The starting design was a nanobody of 116 residues, modelled against a patch of helices and loops on its target, thioredoxin.

Target sequence: MSEHIHYVTDSNFEAEVLQAQTPVLVDYWAEWCGPCKMIAPILDDVAKEYAGKLKVAKLNIDENQETPAKFGIRGIPTLMLFKGGNVEATKVGALSKSQLTAFIDSNL

Starting binder sequence: QLQLVESGGGLVQAGGSLRLSCTASGSSLLMGWFRQGPGKEREFVAVIDVVNGRKYYVDSVKGRFTISRDNAKNTLYLQMNSLKSEDTAVYYCAAADNPITYEMYWGKGTRVTVSS

Modelled complex:
């Protein structure tokens, strides 16, 4: 379990993501998703590197069905950047670390 | 359309070593290995970030398995040392590429059997 990853649910999404004081990157994932598993360790690296600048959260779509529906999640992995409670940017699919950091940096 | 062809599987005694290879027909940004043991779901083993060379492993293989890549040959390797019977599985090469596709490309698999 990564110490820099925040695991969120439908019940705490408002408090942990929408009302957060820093930008939040949400990873929508599932246990059956191969590409999700390929990027998981990359997300761990990014969460460490961006500590204090970005909160990295994960939401399991099998266990939490309301939030993915609300934000129109149609494929996984999906990375969704929130700033001030609003969706700033969305990226679908697996990313290399350099693609992930470019996505984050261009939208912070 | 990315094509992946695995080789190097076989029968090996516990404690032994085996090297798997995967030749890719094109470029990819993430390449890795998954495995499926008897009666189990396909599970993640290792991934290499092709751009920066970082390597990541599932805990059960750390220190025993090494993923690597030969850029010139466009070939992915999995060096498996200190093999255990629980490593018995069909090993699949996998690739994910964000700029063109959000889907995973899979090889057909190569069988590894570890005898006690």
């Amino acid at each position: 379990m990564s110490e820099h990853i925040h695991y969120v649910t439908d019940s705490n999404f408002e408090a942990e993501v929408l009302q957060a004081q820093t930008p939040v990157l949400v990873d929508y994932w599932a246990e059956w998703c191969g590409p999700c598993k390929m990027i998981a360790p990359i997300l761990d690296d990014v969460a460490k590197e961006y500590a204090g600048k970005l909160k990295v959260a994960k939401l399991n779509i099998d266990e939490n069905q309301e939030t993915p529906a609300k934000f129109g999640i149609r494929g996984i992995p999906t990375l969704m950047l929130f700033k001030g409670g609003n969706v700033e940017a969305t990226k679908v699919g697996a990313l290399s670390k350099s693609q992930l950091t470019a996505f984050i940096d261009s939208n912070l | 359309q990315l094509q992946l062809v695995e080789s190097g599987g076989g029968l090996v005694q516990a404690g032994g070593s085996l090297r798997l290879s995967c030749t890719a027909s094109g470029s990819s940004l993430l390449m890795g290995w998954f495995r499926q043991g008897p009666g189990k779901e396909r599970e993640f083993v290792a991934v290499i970030d092709v751009v920066n060379g970082r390597k990541y492993y599932v805990d059960s293989v750390k220190g025993r398995f090494t993923i690597s890549r030969d850029n010139a040959k466009n070939t992915l390797y999995l060096q498996m040392n200190s093999l255990k019977s629980e490593d018995t599985a069909v090993y699949y090469c996998a690739a994910a590429d964000n700029p063109i596709t959000y889907e995973m490309y899979w090889g057909k698999g190569t069988r590894v059997t570890v005898s006690s």

Residues are numbered sequentially along each chain, not by an antibody scheme. All structures and effects described here were computed rather than measured, and remain unverified predictions.

Target M38 lay at the centre of the interface, surrounded by binder L30, F34, V47 and M104. Binder Y56 rested on target P41 and I42 and hydrogen-bonded to target D45, while binder R54 formed salt bridges with target D45 and E49. Binder L29, D49 and N98 met a second stretch of the target, from L95 to Q99. Each step made one change to the best design so far.

## Step 1: T101V

Binder T101 had no steady contact with the target. The T101V variant, modelled in the complex, was seemingly a stronger binder and became the best design so far. V101 packed against target G75, I76 and V92, and binder Y102 gained a backbone hydrogen bond with target I76. Binder F34 and V51 also gained contacts, while binder L30 lost target L95 and S96. Replacing a hydroxyl with a methyl group probably helped the loop settle on a nonpolar patch.

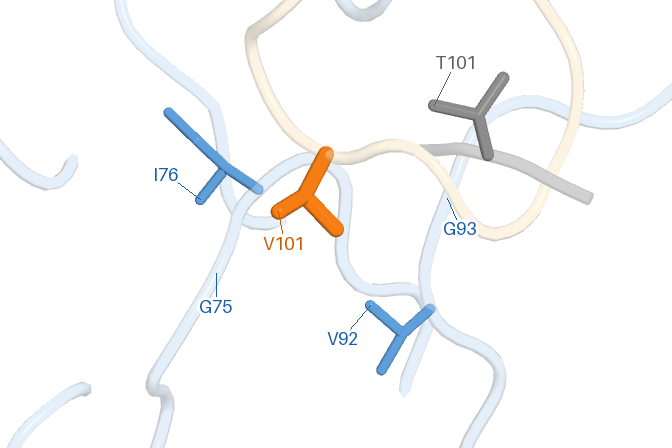
T101V near target G75, I76 and V92, with the old binder laid onto the new pose, the old side chain gray, the new one orange and target residues blue. Here and below, any dashes link polar atoms that lie close in one sampled model; the description keeps to bonds found in a majority of the models.

## Step 2: L29Q

Binder L29 lay against target Q99. Assuming the binder acquired L29Q, the complex was expected to be far less stable, and leucine was kept. The variant could not be placed reliably on the target. Glutamine is more polar and flexible than leucine, and may have been a poor substitute for its compact hydrocarbon surface.

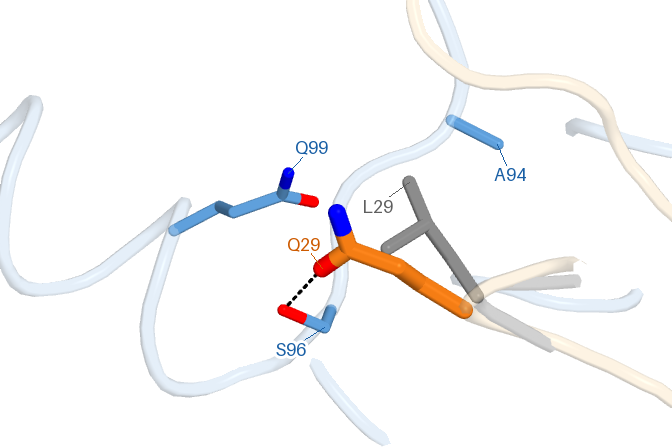
L29Q beside target A94, S96 and Q99.

## Step 3: M104H

Binder M104 covered target G34, P35 and M38 at the start of a helix. In the computational screen, M104H was predicted to weaken binding greatly and was set aside. No dependable arrangement of the complex emerged. A rigid, polar ring perhaps could not fit where the flexible methionine had lain.

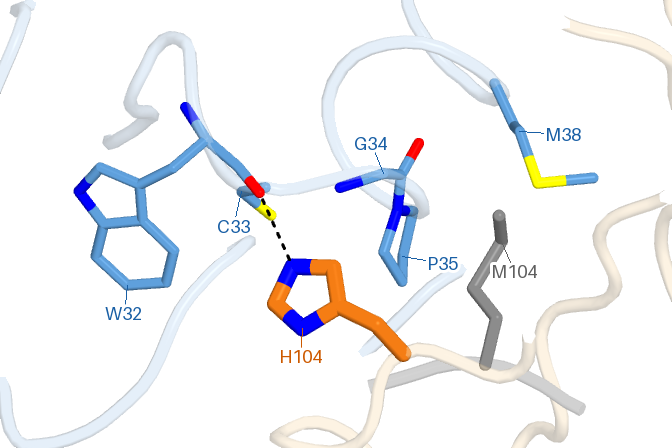
M104H with target W32, G34, P35 and M38.

## Step 4: Y56K

Binder Y56 contacted target P41, I42 and D45, forming a hydrogen bond with the last. Following Y56K, the binder was predicted to bind much more weakly, so tyrosine stayed. The variant's position on the target was uncertain. Although lysine could in principle pair with the aspartate, it probably could not replace a broad ring lying on the helix.

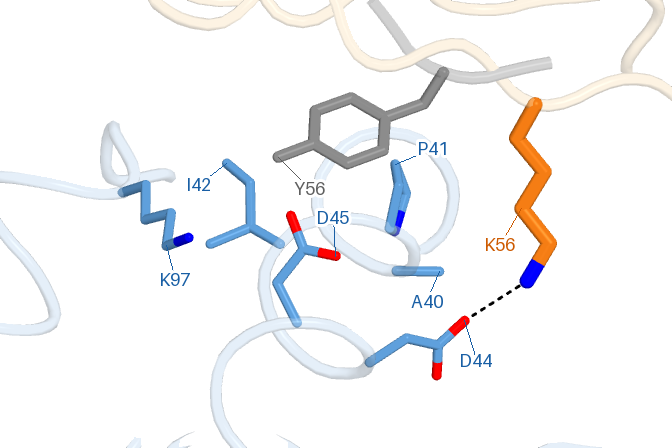
Y56K near target P41, I42, D44 and D45.

## Step 5: D97V

Binder D97 made no lasting contact with the target. Modelled in the complex, the D97V variant appeared to be a far weaker binder and was dropped. It had no reliable pose, and the contacts did not explain the loss. The aspartate may have helped to shape its own loop.

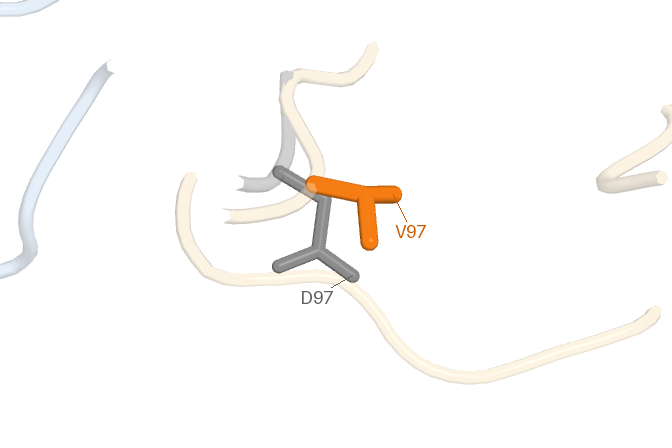
D97V, with no target residue close enough to be drawn.

## Step 6: L30I

Binder L30 nestled against target M38 and I42. With L30I in place, the complex was expected to be much less stable, and the change was not kept. No trustworthy set of new contacts was obtained. Isoleucine matches leucine in size but branches nearer the backbone, which suggested that shape mattered here as well as hydrophobicity.

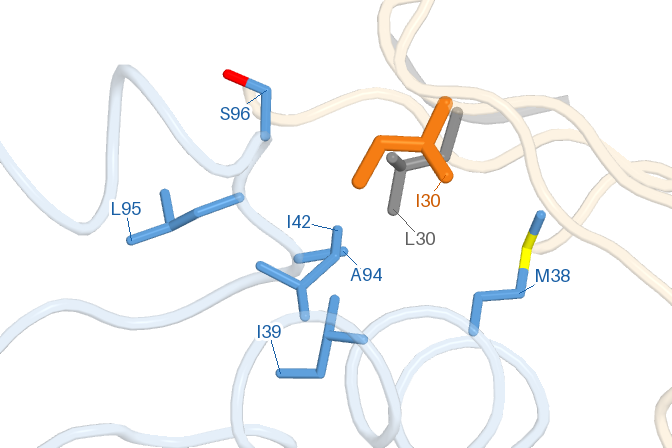
L30I among target M38, I39, I42 and L95.

## Step 7: G32F

Binder G32 only grazed target M38. The screen predicted that G32F would weaken binding sharply, so glycine remained. The variant found no convincing placement. Glycine has no side chain, and a phenyl ring may have intruded on space needed by the target methionine.

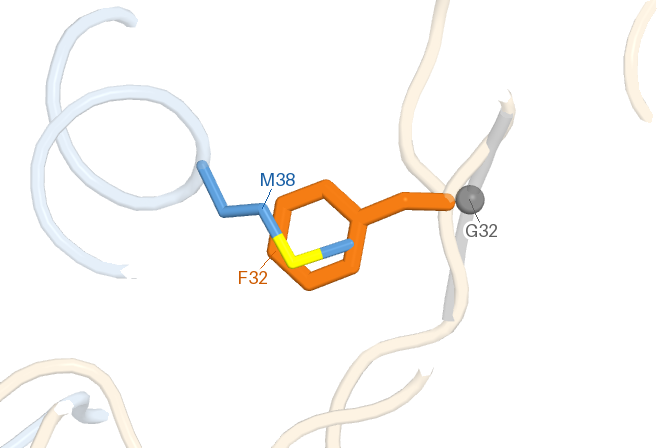
G32F near target M38, with the variant laid onto the earlier design's pose.

## Step 8: L29Y

Binder L29, the neighbour of target Q99, was next changed to tyrosine. After L29Y, predicted binding was far weaker, and the best design so far stood. The model gave no firm picture of the interface. The long, rigid aromatic side chain may have fitted this site less well than leucine.

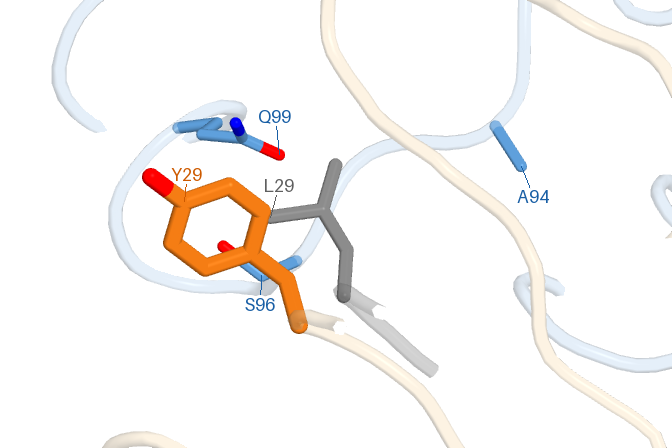
L29Y beside target A94, S96 and Q99.

## Step 9: N52D

Binder N52 was in marginal contact with target K97. The modelled N52D variant was seemingly a stronger binder and was carried forward with T101V. D52 still only brushed the lysine, and binder V101 lost its contact with target I76. New packing therefore did not account for the gain. Attraction between the added negative charge and the lysine, which needs no close contact, was a plausible cause.

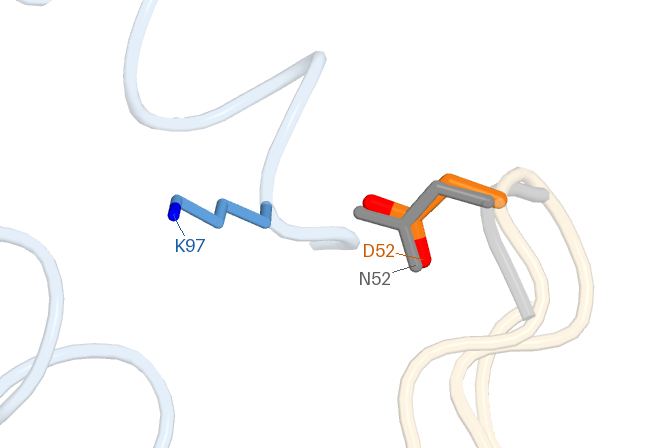
N52D beside target K97.

## Step 10: G32V

Binder G32, just within reach of target M38, was changed to valine. Given G32V, the complex was expected to be far less stable, and glycine was again retained. No reliable pose was found. Since valine fared poorly as phenylalanine had, there was probably little room for even a modest side chain.

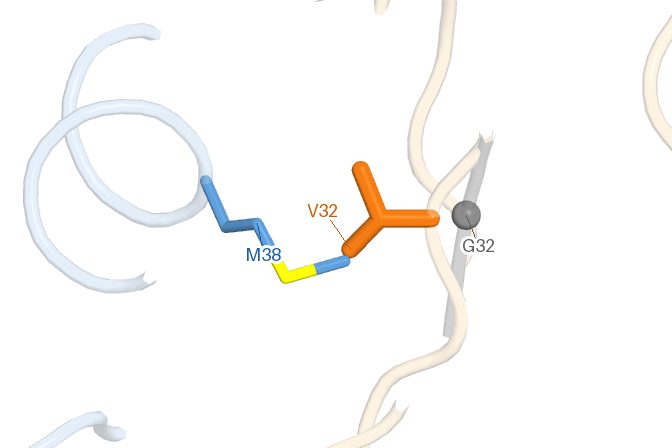
G32V near target M38, with the variant laid onto the earlier design's pose.

## Step 11: M31W

Binder M31 made only glancing contact with target M38. In the screen, M31W was predicted to leave binding about the same, and it was not adopted. W31 likewise hardly met the methionine, and binder A96 lost a contact with target P35. Tolerance of so large a ring suggested that this side chain pointed away from the interface.

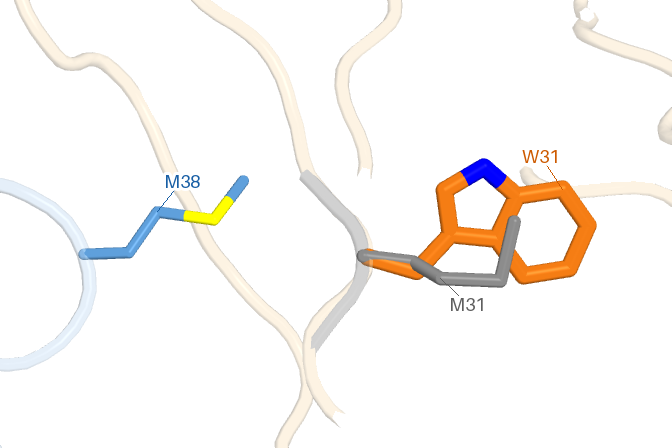
M31W near target M38.

## Step 12: A94Y

Binder A94 scarcely reached target M38. Following A94Y, the binder was predicted to hold the target far more weakly, so alanine stayed. The complex could not be modelled with confidence. Tyrosine may have crowded the space around the target methionine or disturbed the binder's own packing.

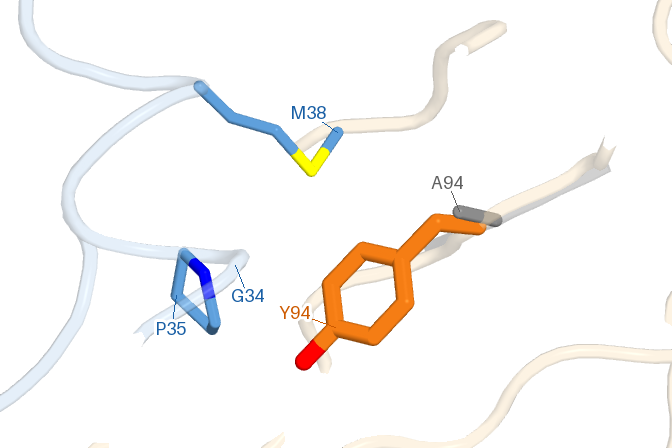
Binder A94Y with target G34, P35 and M38.

## Step 13: Y102N

Binder Y102 lay against target W32 and G75 and shared a backbone hydrogen bond with target I76. The Y102N variant, modelled with the target, appeared to bind more strongly and became the best design so far. N102 gave up target G75 but kept the other two contacts and added a second hydrogen bond to the backbone of target I76. Binder V101 regained that isoleucine, and binder N98 met target G93. The short amide probably suited the exposed backbone of this target loop better than the ring had.

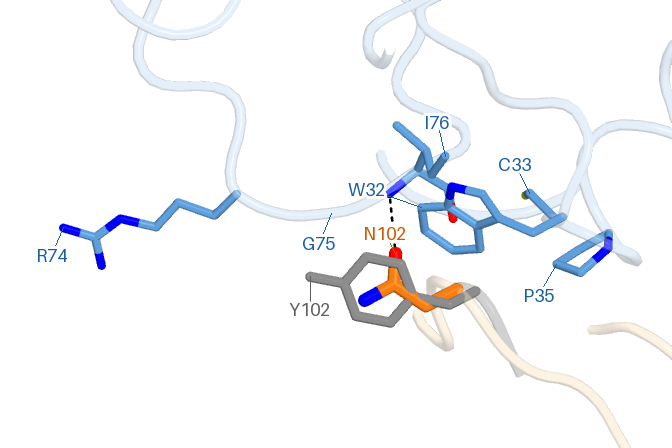
Y102N with target W32, R74, G75 and I76.

## Step 14: L30Y

Binder L30 still rested on target M38 and I42. Assuming the binder took on L30Y, the complex was expected to be much less stable, and the change was discarded. Its new contacts could not be established. Tyrosine was probably too large for the site and may have brought a hydroxyl into nonpolar surroundings.

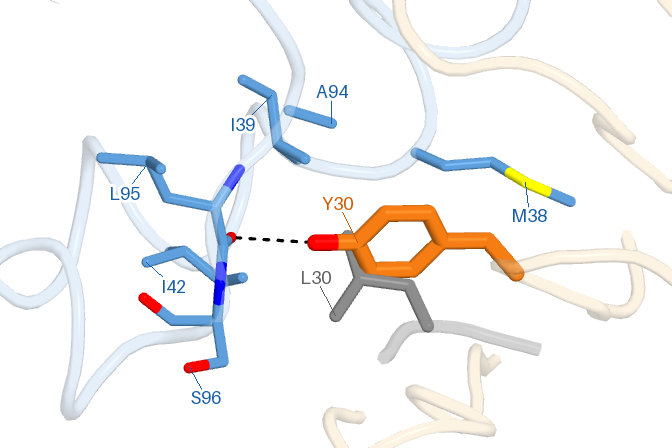
L30Y among target M38, I39, I42 and L95.

## Step 15: L30H

The same binder leucine, against target M38 and I42, was changed to histidine. The computation predicted that L30H would weaken binding greatly, and leucine remained. Again no dependable pose emerged. Taken with isoleucine and tyrosine, this polar ring suggested a site that required both the shape and the nonpolar character of leucine.

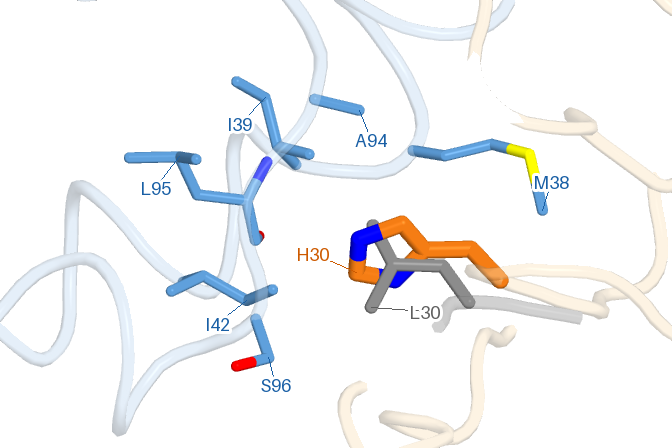
L30H among target M38, I39, I42 and L95.

## Step 16: M104V

Binder M104 spanned target G34, P35 and M38. Following M104V, modelled binding was far weaker, so methionine was kept. V104 still touched target G34 and P35 but no longer target M38, which binder A94 now contacted. Binder A96 also lost target P35. Valine's branching next to the backbone may have strained the loop, although the contacts alone could not settle the cause.

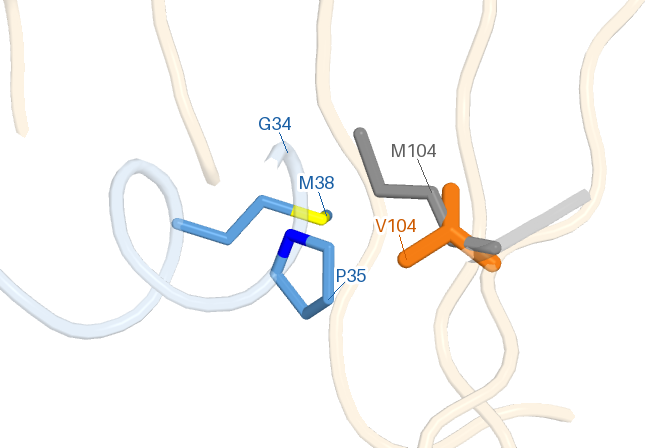
M104V with target G34, P35 and M38.

## Step 17: A95R

Binder A95 had only slight contact with target M38. In its modelled complex, the A95R variant was seemingly a much weaker binder and was not retained. R95 added no real contact. Binder A96 lost target P35, and binder N98 lost the hydrogen bonds it had by then formed with target Q99 and the backbone of target A94. The bulky, charged arginine probably displaced the loop that followed it.

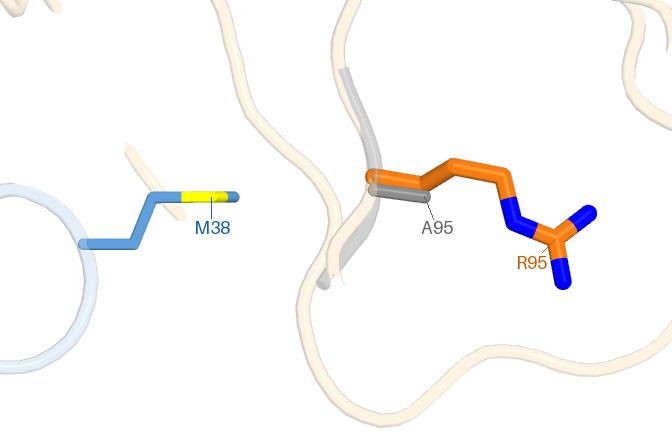
A95R near target M38.

## Step 18: L29F

Binder L29 remained against target Q99. With L29F, the complex was expected to be far less stable, and leucine stayed. F29 lay instead on target A94, L95 and S96. Binder N98 lost its contact with target G93 and its hydrogen bond to target A94, and binder A96 lost target P35. The ring seemed to gain its contacts at the expense of the neighbouring binder loop.

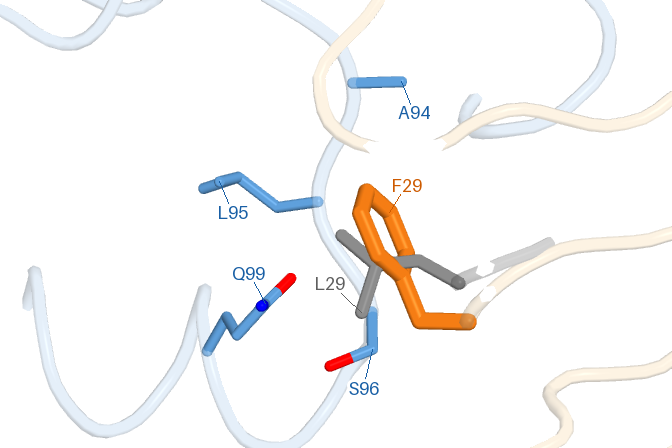
L29F beside target A94, L95, S96 and Q99.

## Step 19: M104A

Binder M104, on target G34, P35 and M38, was shortened to alanine. In the screen, M104A was predicted to leave binding roughly unchanged, and the best design so far stood. A104 touched only target P35, but binder A94 and A96 gained contact with target M38, and binder W106 with target G34. Neighbours apparently compensated for the small residue. Histidine and valine had therefore probably suffered from their own shapes more than from the absence of methionine.

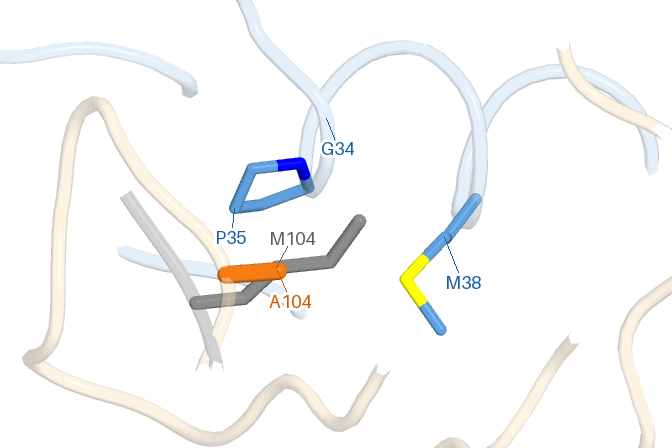
M104A with target G34, P35 and M38.

## The resulting design

The best design overall was T101V/N52D/Y102N. It was predicted to bind far better than the starting design, and its interface was modelled with confidence.

Final binder sequence: QLQLVESGGGLVQAGGSLRLSCTASGSSLLMGWFRQGPGKEREFVAVIDVVDGRKYYVDSVKGRFTISRDNAKNTLYLQMNSLKSEDTAVYYCAAADNPIVNEMYWGKGTRVTVSS

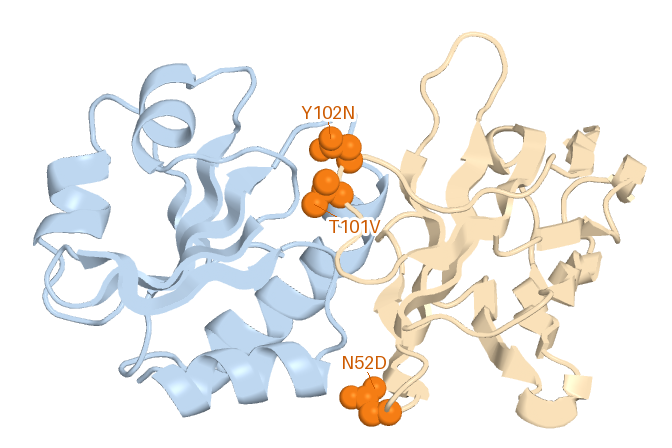
The whole final complex, with the target pale blue, the binder pale orange and the side chains changed by T101V/N52D/Y102N as orange spheres.

The predictions favored a close, nonpolar fit around target M38, supplied by binder L30, F34, V47 and M104. Along the same helix they preferred tyrosine to lysine at binder position 56, covering target P41 and I42 and hydrogen-bonding to target D45. At the target loop containing G75 and I76, they favored a small hydrophobic residue at binder position 101 and a short hydrogen-bonding amide at 102. Near target K97 and Q99, they favored a negative charge at binder position 52 and leucine at 29. Binder D49 and N98 added hydrogen bonds there, although neither was varied.

The predictions disfavored added bulk at binder G32, A94 and A95, every replacement tried for binder L29 and L30, and valine in place of binder D97, even though that aspartate had no steady target contact. At binder position 104, they favored flexible methionine or small alanine over histidine or valine.